Scientist: The target is Peptidase S24 from Methylophilaceae, possibly just one domain of it: MKNDNRKITTRKPGSGRKVGSGTFREETSVIRVPNSQKPVIIDFLESYAKKQRQAEQKDNLDAVDEFSEPVLGLPSLSLPLYQSKVPAGLPAPADNDVEEQIDMYEYLIRDGNDTFFITIQGESMIEAGLMPGDKAIVVKGKQASLGDIVLAMIDGEFTVKTLSKQPNGLPKLLPENSSGKYAPILITKQMEFEITGVVTGSFRRFK

The starting binder is a 113-residue nanobody: DVQLVESGGGLVQPGGSLRLSCAASESLSDFNSMAWYRQGPGEQRELVAVIFSTGKIKYADSVKGRFTISRDNAKNMVYLLMSNLRPEDTAVYYCNRLFDSPWGQGTQVTVSS

A model of the two together, with the target as the first chain:
């Protein structure tokens, strides 16, 4: 029966890899592993790091729910848009002059074949007019520009934010909520990141 | 609209290699992930490889270790280097943005002796 001669080695503080220079947010050290096991160990460490990133972003990611698609091929339904503007909170005489006819589907769904809906959860975008429970209209073929409201996927999870850019060229996702409850999300090279589509509109029913 | 045109397919023997190319009609956005998909006869289209906008790469288990995805933003190109090809890799291969439509014509890859 042979004893395992592995020594317990104490290391000076800071003798491992530089803190914050790798995928992990913690101090690291170098170990030798069999070459045949490297793929398994690397896969485990990538999953571990992904889980840590997801936990760090938990409070910043408002969930989105209920992905759905518009019904295609519906008959046009034109509805009037009147010329007179009705001030909120004040009575005004009705004005029956119709300025134009609109179809709400065509008005909202300009790229119909590439459009889907999501339900907004949380309050990170309230100052952009997106409230919890709203349906957001997402166009998935559209190129995103800085300043657009986007549906983004980060490490398999979706969120709605304003698209911006870091000085290093990587994406930056901004909440539209000045309460201080939400922080910008700085995208890193380790993240699985995709702009799934551009939010081009929203709708909400009060009744 | 960015148009994506696939090329580089062909007939190859088992164990052979091919490099597929995907040409974009204009600059690919720094924010878009690019993917290769394939559709075999009578099968649903399946994701083969993705290169995320961050540079992170993932492969389907069936091709891991044999296929390599890359992109060259200066040339507006996305590539799929396929090595050690097997008959089950026979399919029409498509390039697209991740989660995007419509689809191009694709490029046929046929692996047979």
């Amino acid at each position: 029966m042979k004893n395992d001669n592995r020594k317990i080695t104490t290391r000076k503080p800071g003798s491992g890899r530089k803190v914050g220079s790798g995928t992990f947010r913690e101090e690291t050290s170098v170990i030798r592993v069999p070459n045949s096991q490297k793929p398994v160990i690397i896969d485990f460490l990538e999953s571990y790091a992904k889980k840590q990133r997801q936990a760090e972003q938990k409070d910043n990611l408002d969930a989105v729910d209920e992905f759905s698609e518009p019904v295609l091929g519906l008959p046009s339904l034109s509805l009037p848009l009147y010329q007179s503007k009705v001030p909120a909170g004040l009575p005004a005489p009705a004005d029956n002059d119709v300025e134009e006819q609109i179809d709400m589907y065509e008005y909202l769904i300009r790229d119909g074949n590439d459009t889907f809906f999501i339900t907004i959860q949380g309050e990170s975008m309230i100052e952009a007019g997106l409230m919890p429970g709203d349906k957001a209209i997402v166009v998935k073929g559209k190129q995103a520009s800085l300043g657009d409201i986007v549906l983004a996927m980060i490490d398999g999870e979706f969120t709605v934010k304003t698209l911006s850019k870091q000085p290093n060229g990587l994406p930056k996702l901004l909440p539209e909520n000045s309460s201080g409850k939400y922080a910008p999300i700085l995208i890193t090279k380790q993240m699985e990141f995709e702009i799934t589509g551009v939010v081009t509109g929203s709708f909400r029913r009060f009744k | 609209d960015v148009q994506l045109v696939e090329s580089g397919g062909g007939l190859v023997q088992p164990g052979g290699s091919l490099r597929l190319s995907c040409a974009a009609s204009e600059s690919l956005s720094d924010f878009n992930s690019m993917a290769w998909y394939r559709q075999g006869p009578g099968e649903q289209r399946e994701l083969v490889a993705v290169i995320f906008s961050t540079g992170k790469i993932k492969y389907a288990d069936s091709v891991k270790g044999r296929f390599t995805i890359s992109r060259d933003n200066a040339k507006n190109m996305v590539y799929l280097l396929m090595s050690n090809l097997r008959p089950e890799d026979t399919a029409v291969y498509y390039c697209n943005r991740l989660f995007d439509s419509p689809w191009g014509q694709g490029t046929q890859v046929t692996v047979s002796s």

How does it sit?

Colleague: All structures and outcomes here are computed predictions, with no lab measurement behind them. Numbering runs sequentially along each chain, not by an antibody scheme. The binder's CDR1 and CDR2 meet the target strand holding Phe193, Glu194 and Ile195, while CDR3 lies by the target's Asp114, Gly141 and Thr196.

Scientist: Is the F52E mutant, in CDR2, predicted to be better, worse or tied?

Colleague: Far worse. Phe52 rests against the target's Met153, Glu192 and Phe193, and with glutamate no reliable pose emerges. The change probably costs a hydrophobic contact while setting one acid beside another.

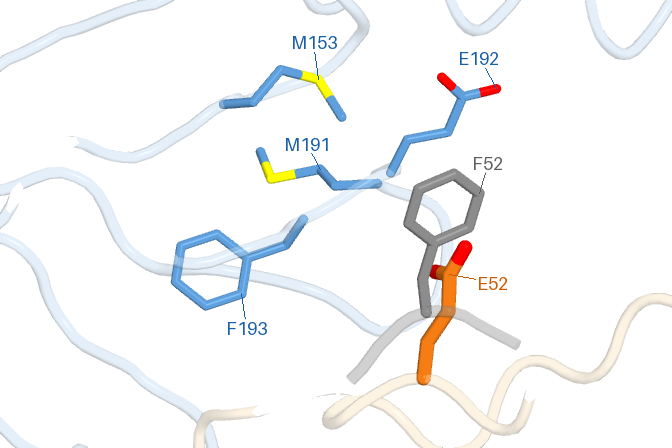
F52E beside target Met153, Glu192 and Phe193, with the old side chain gray, the new one orange and target residues blue. In every panel, a dashed line is a polar contact in that particular model; some don't hold up in repeat predictions, and the text doesn't count them.

Scientist: Does D100P, in CDR3, give tighter, looser or the same binding?

Colleague: Tighter, by prediction, so it becomes the baseline. Asp100 sits near the target's like-charged Asp114, whereas Pro100 makes a backbone hydrogen bond to target Lys140. Binder Arg97 switches its hydrogen bond from Gly141 to Lys140, and Phe99 gains contact with target Phe67, although binder Asp30 loses its salt bridge to Lys165. Relieved repulsion and a stiffer loop could both contribute.

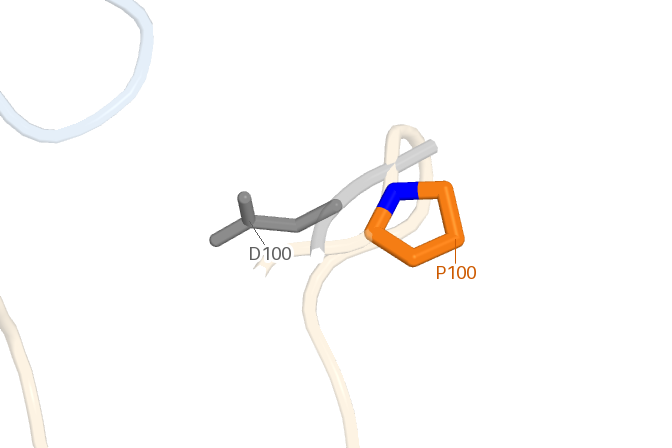
D100P with the old binder overlaid on the new pose and no target residue close enough to draw.

Scientist: How would you rate F31Y, in CDR1?

Colleague: Most likely beneficial, and it joins D100P in the baseline. Both rings lie against the target's Leu163, Pro171 and Ile195, with the same backbone hydrogen bond to Ile195. The contacts don't explain the gain.

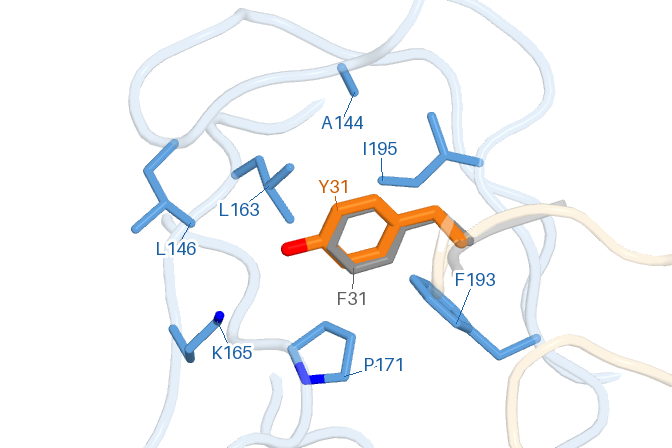
F31Y among target Leu163, Pro171, Ile195 and their neighbours.

Scientist: What's the binding outcome of F99W, in CDR3?

Colleague: A large predicted reduction. Phe99 nestles among the target's Phe67, Phe116, Lys140, Phe158 and Thr196, but the tryptophan mutant has no dependable pose. This aromatic pocket may be too tight for a double ring.

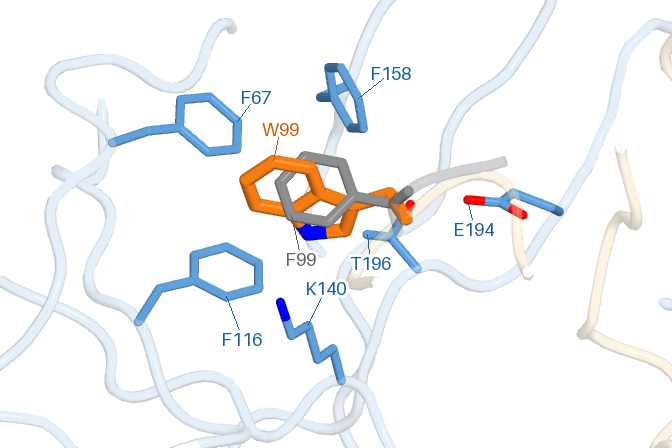
F99W overlaid on the earlier pose, with target Phe67, Phe116, Phe158 and Thr196.

Scientist: Would K56R, in CDR2, make a stronger or weaker candidate?

Colleague: Much weaker, it seems. Lys56 only grazes the target's Glu46 and residues 189 to 192, yet arginine leaves the placement uncertain. The charge is conserved, and such light contacts don't account for the drop.

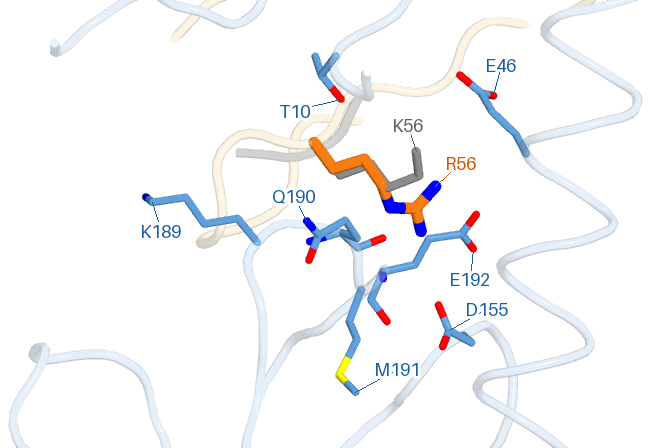
K56R overlaid on the earlier pose, near target Glu46, Lys189 and Glu192.

Scientist: Is binding diminished in the S33Y mutant, in CDR1?

Colleague: Yes, predicted binding falls sharply. Ser33 hydrogen-bonds to the backbone of target Phe193 and to Glu194. Tyrosine yields no convincing pose, probably because a ring cannot fit where that small hydroxyl meets the strand.

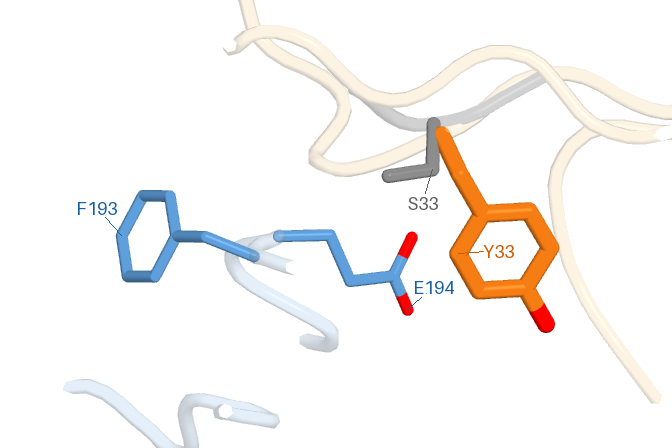
S33Y overlaid on the earlier pose, with target Phe193 and Glu194.

Scientist: Better, worse or tied for N32W, next door?

Colleague: Better in the model, so Trp32 enters the baseline. Asn32 only brushes the target's Glu194, while tryptophan lies against target Gly141. Binder Ser27 also gains a hydrogen bond to Gln143, and Arg97 one to Thr196. Glycine leaves backbone exposed, which plausibly suits a broad, flat ring.

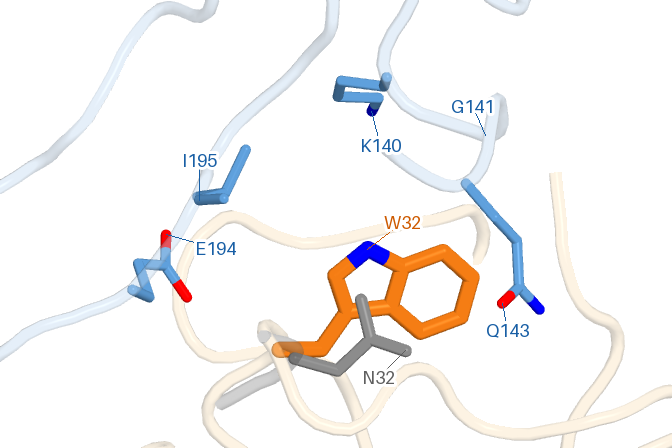
N32W near target Gly141, Gln143 and Glu194.

Scientist: What's the verdict on Y31D?

Colleague: Far looser binding is expected. Tyr31 now covers the target's Ala144, Leu163, Pro171 and Ile195. With aspartate the pose shifts, residue 31 touches target Lys189 instead, and the backbone bond to Ile195 goes. A short, charged group presumably fits this nonpolar patch poorly.

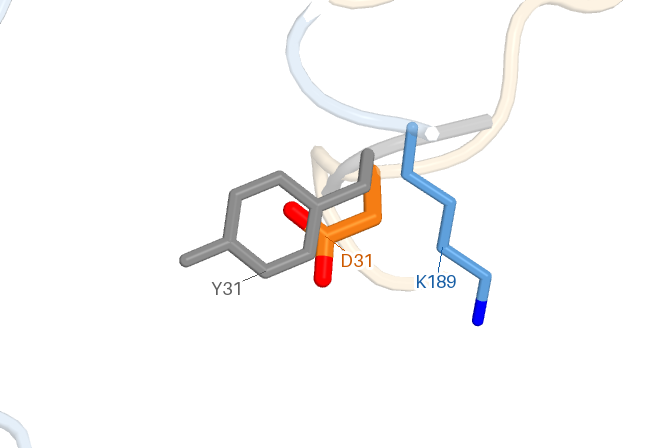
Y31D with the old binder overlaid on the new pose, beside target Lys189.

Scientist: How does S33M rate?

Colleague: Very harmful, most likely. Met33 keeps its backbone bond and packing with target Glu194, but loses serine's other hydrogen bonds to Glu194 and Phe193. Binder Phe99 also loses touch with target Phe158. Even a flexible side chain apparently cannot replace that hydroxyl.

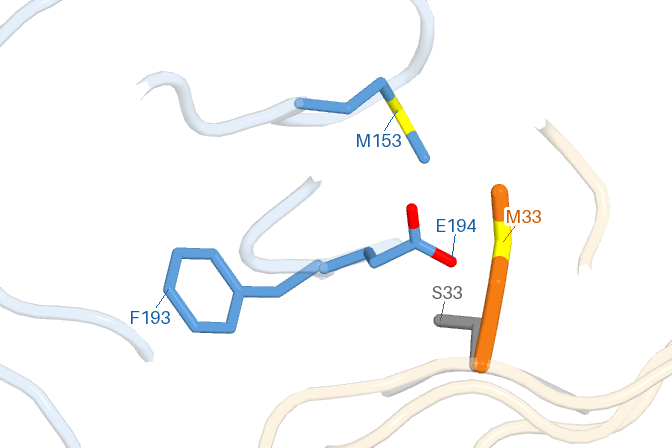
S33M beside target Met153, Phe193 and Glu194.

Scientist: What comes of Y31Q?

Colleague: No meaningful predicted shift, so Tyr31 stays. Glutamine gives up the target's Leu163 and Pro171 but keeps Ala144 and Ile195, including the backbone bond to Ile195. It adds contact with Gln143 and a hydrogen bond to Ala144's backbone, which may compensate for the lost ring.

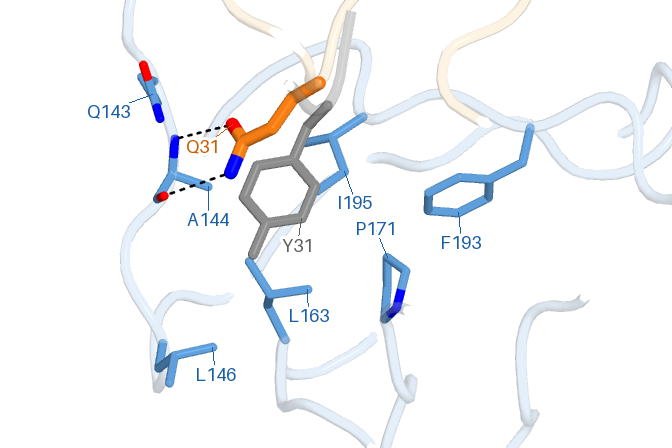
Y31Q among target Gln143, Ala144, Leu163 and Ile195.

Scientist: Is S53I, in CDR2, a stronger or weaker candidate?

Colleague: Weaker, it seems. Ser53 touches target Phe193 and makes two hydrogen bonds to its backbone, one from its own backbone. Isoleucine contacts Phe193 and Pro171 but makes neither bond. Its branched bulk may hold the two backbones apart.

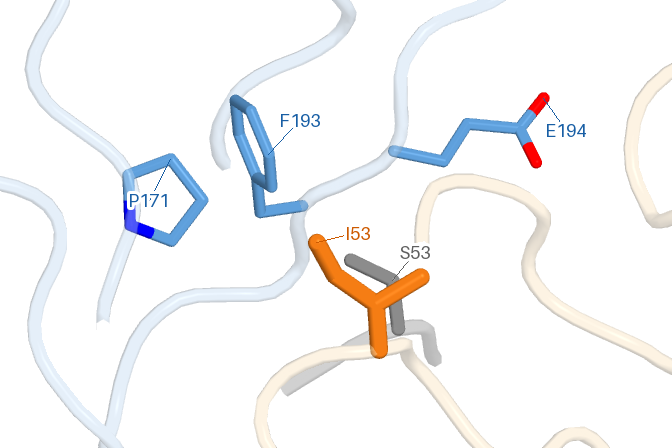
S53I beside target Pro171, Phe193 and Glu194.

Scientist: Does F52K diminish binding?

Colleague: Yes, severely, according to the prediction. Phe52 lies on the target's Met153 and Glu192, while lysine forms a salt bridge with Glu194 in a different pose. Both charges fare badly here, suggesting that the hydrophobic ring is what counts.

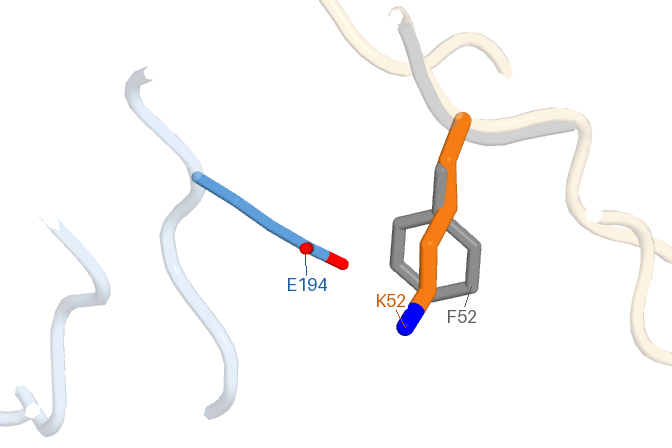
F52K with the old binder overlaid on the new pose, beside target Glu194.

Scientist: Is the S53R mutant better, worse or tied?

Colleague: Far worse in the model. The binder sits differently, and arginine hydrogen-bonds to the backbone of target Lys189 and Met191 in place of serine's bonds to Phe193. As with isoleucine, size looks like the obstacle.

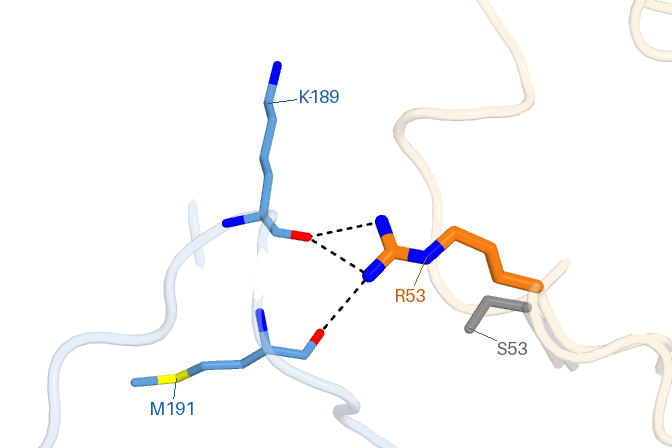
S53R with the old binder overlaid on the new pose, near target Lys189 and Met191.

Scientist: Tighter, looser or the same with R97G, in CDR3?

Colleague: Much looser, as computed. Arg97 hydrogen-bonds to the backbone of the target's Lys140 and Thr196, and glycine leaves no trustworthy pose. It cannot span those two segments, and it may also make the loop floppier.

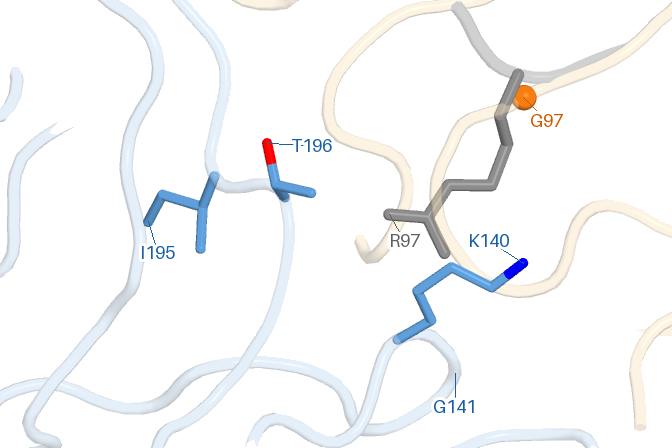
R97G overlaid on the earlier pose, with target Lys140, Gly141 and Thr196.

Scientist: What rating does S53A get?

Colleague: Most likely neutral, so the baseline keeps serine. Alanine loses the hydroxyl's hydrogen bond but retains the backbone-to-backbone bond and packing with target Phe193. Set against isoleucine and arginine, this suggests smallness matters more than the hydroxyl.

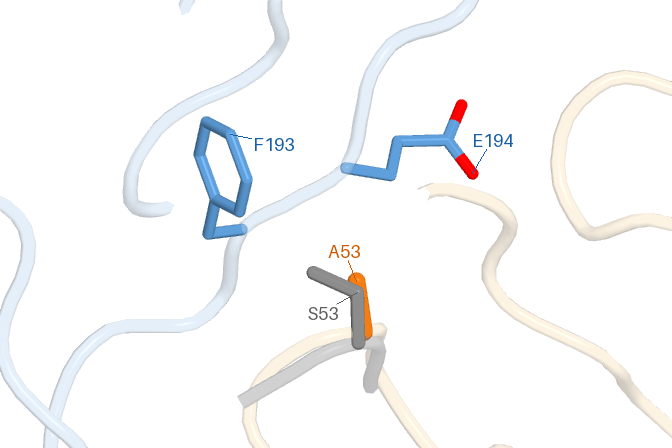
S53A beside target Phe193 and Glu194.

Scientist: What does S33D do to binding?

Colleague: The prediction is a large reduction. Serine's bonds to target Phe193 and Glu194 disappear, and aspartate finds no steady contact in an altered pose. Though fairly small, it normally cannot donate a side-chain hydrogen bond, and Glu194 probably repels it.

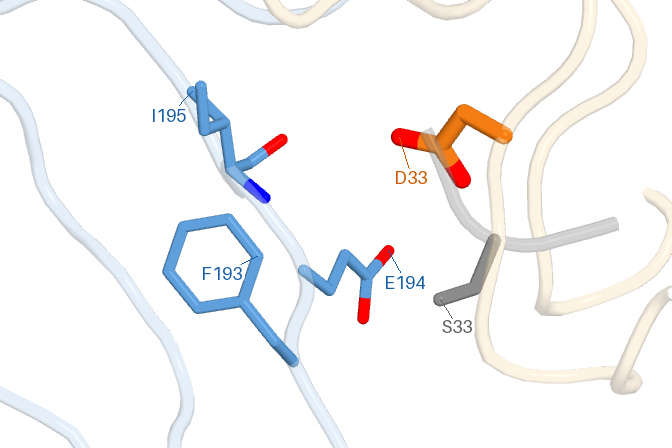
S33D with target Phe193, Glu194 and Ile195.

Scientist: Stronger or weaker with S101D, in CDR3?

Colleague: Far weaker, it appears. Ser101 hardly reaches the target's Lys140, and aspartate makes no lasting contact. The pose shifts, and binder Trp32 comes off Gly141. Repulsion from target Asp114, which Ser101 bonds to in the starting design, is possible, but the contacts don't establish it.

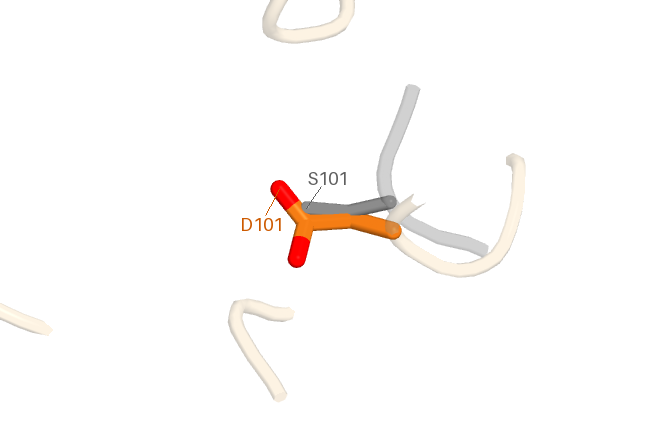
S101D with the old binder overlaid on the new pose and no target residue close enough to draw.

Scientist: Is binding diminished by Y31M?

Colleague: Yes, greatly, in the model. Tyrosine's fit against target Ala144, Leu163, Pro171 and Ile195 gives way to an uncertain pose. Since glutamine is tolerated, hydrophobicity alone cannot explain this site. Methionine perhaps fails by offering neither a ring nor a polar amide.

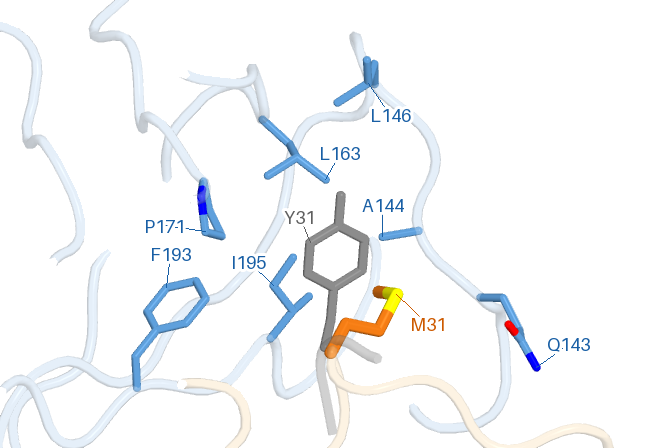
Y31M overlaid on the earlier pose, with target Ala144, Leu163, Pro171 and Ile195.

Scientist: Which design is best overall?

Colleague: The one carrying D100P, F31Y and N32W, predicted to bind far better than the start, with a confidently modelled interface: DVQLVESGGGLVQPGGSLRLSCAASESLSDYWSMAWYRQGPGEQRELVAVIFSTGKIKYADSVKGRFTISRDNAKNMVYLLMSNLRPEDTAVYYCNRLFPSPWGQGTQVTVSS

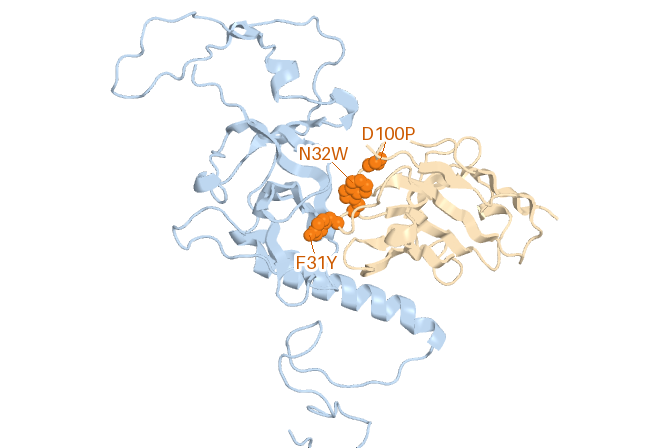
The final complex, target pale blue and binder pale orange, with the side chains changed by F31Y, N32W and D100P as orange spheres.

Scientist: So what does this target want from a binder?

Colleague: The predictions favor a close fit along the target's strand from Phe193 to Thr196. On the binder, that means serine at 33, serine or alanine at 53, and arginine at 97 to reach target backbone. Rings cover the surrounding surface: Phe52 on the target's Met153, Phe99 in its aromatic pocket, Trp32 over its Gly141, and Tyr31 on its Leu163, Pro171 and Ile195, where glutamine does about as well. Proline is favored over aspartate at 100, and lysine over arginine at 56.

The predictions argue against extra bulk at binder positions 33, 53 and 99, either charge at 52, methionine at 31, and aspartate at 31, 33 or 101. They also disfavor trading a backbone pairing or a well-seated ring for a new charged contact.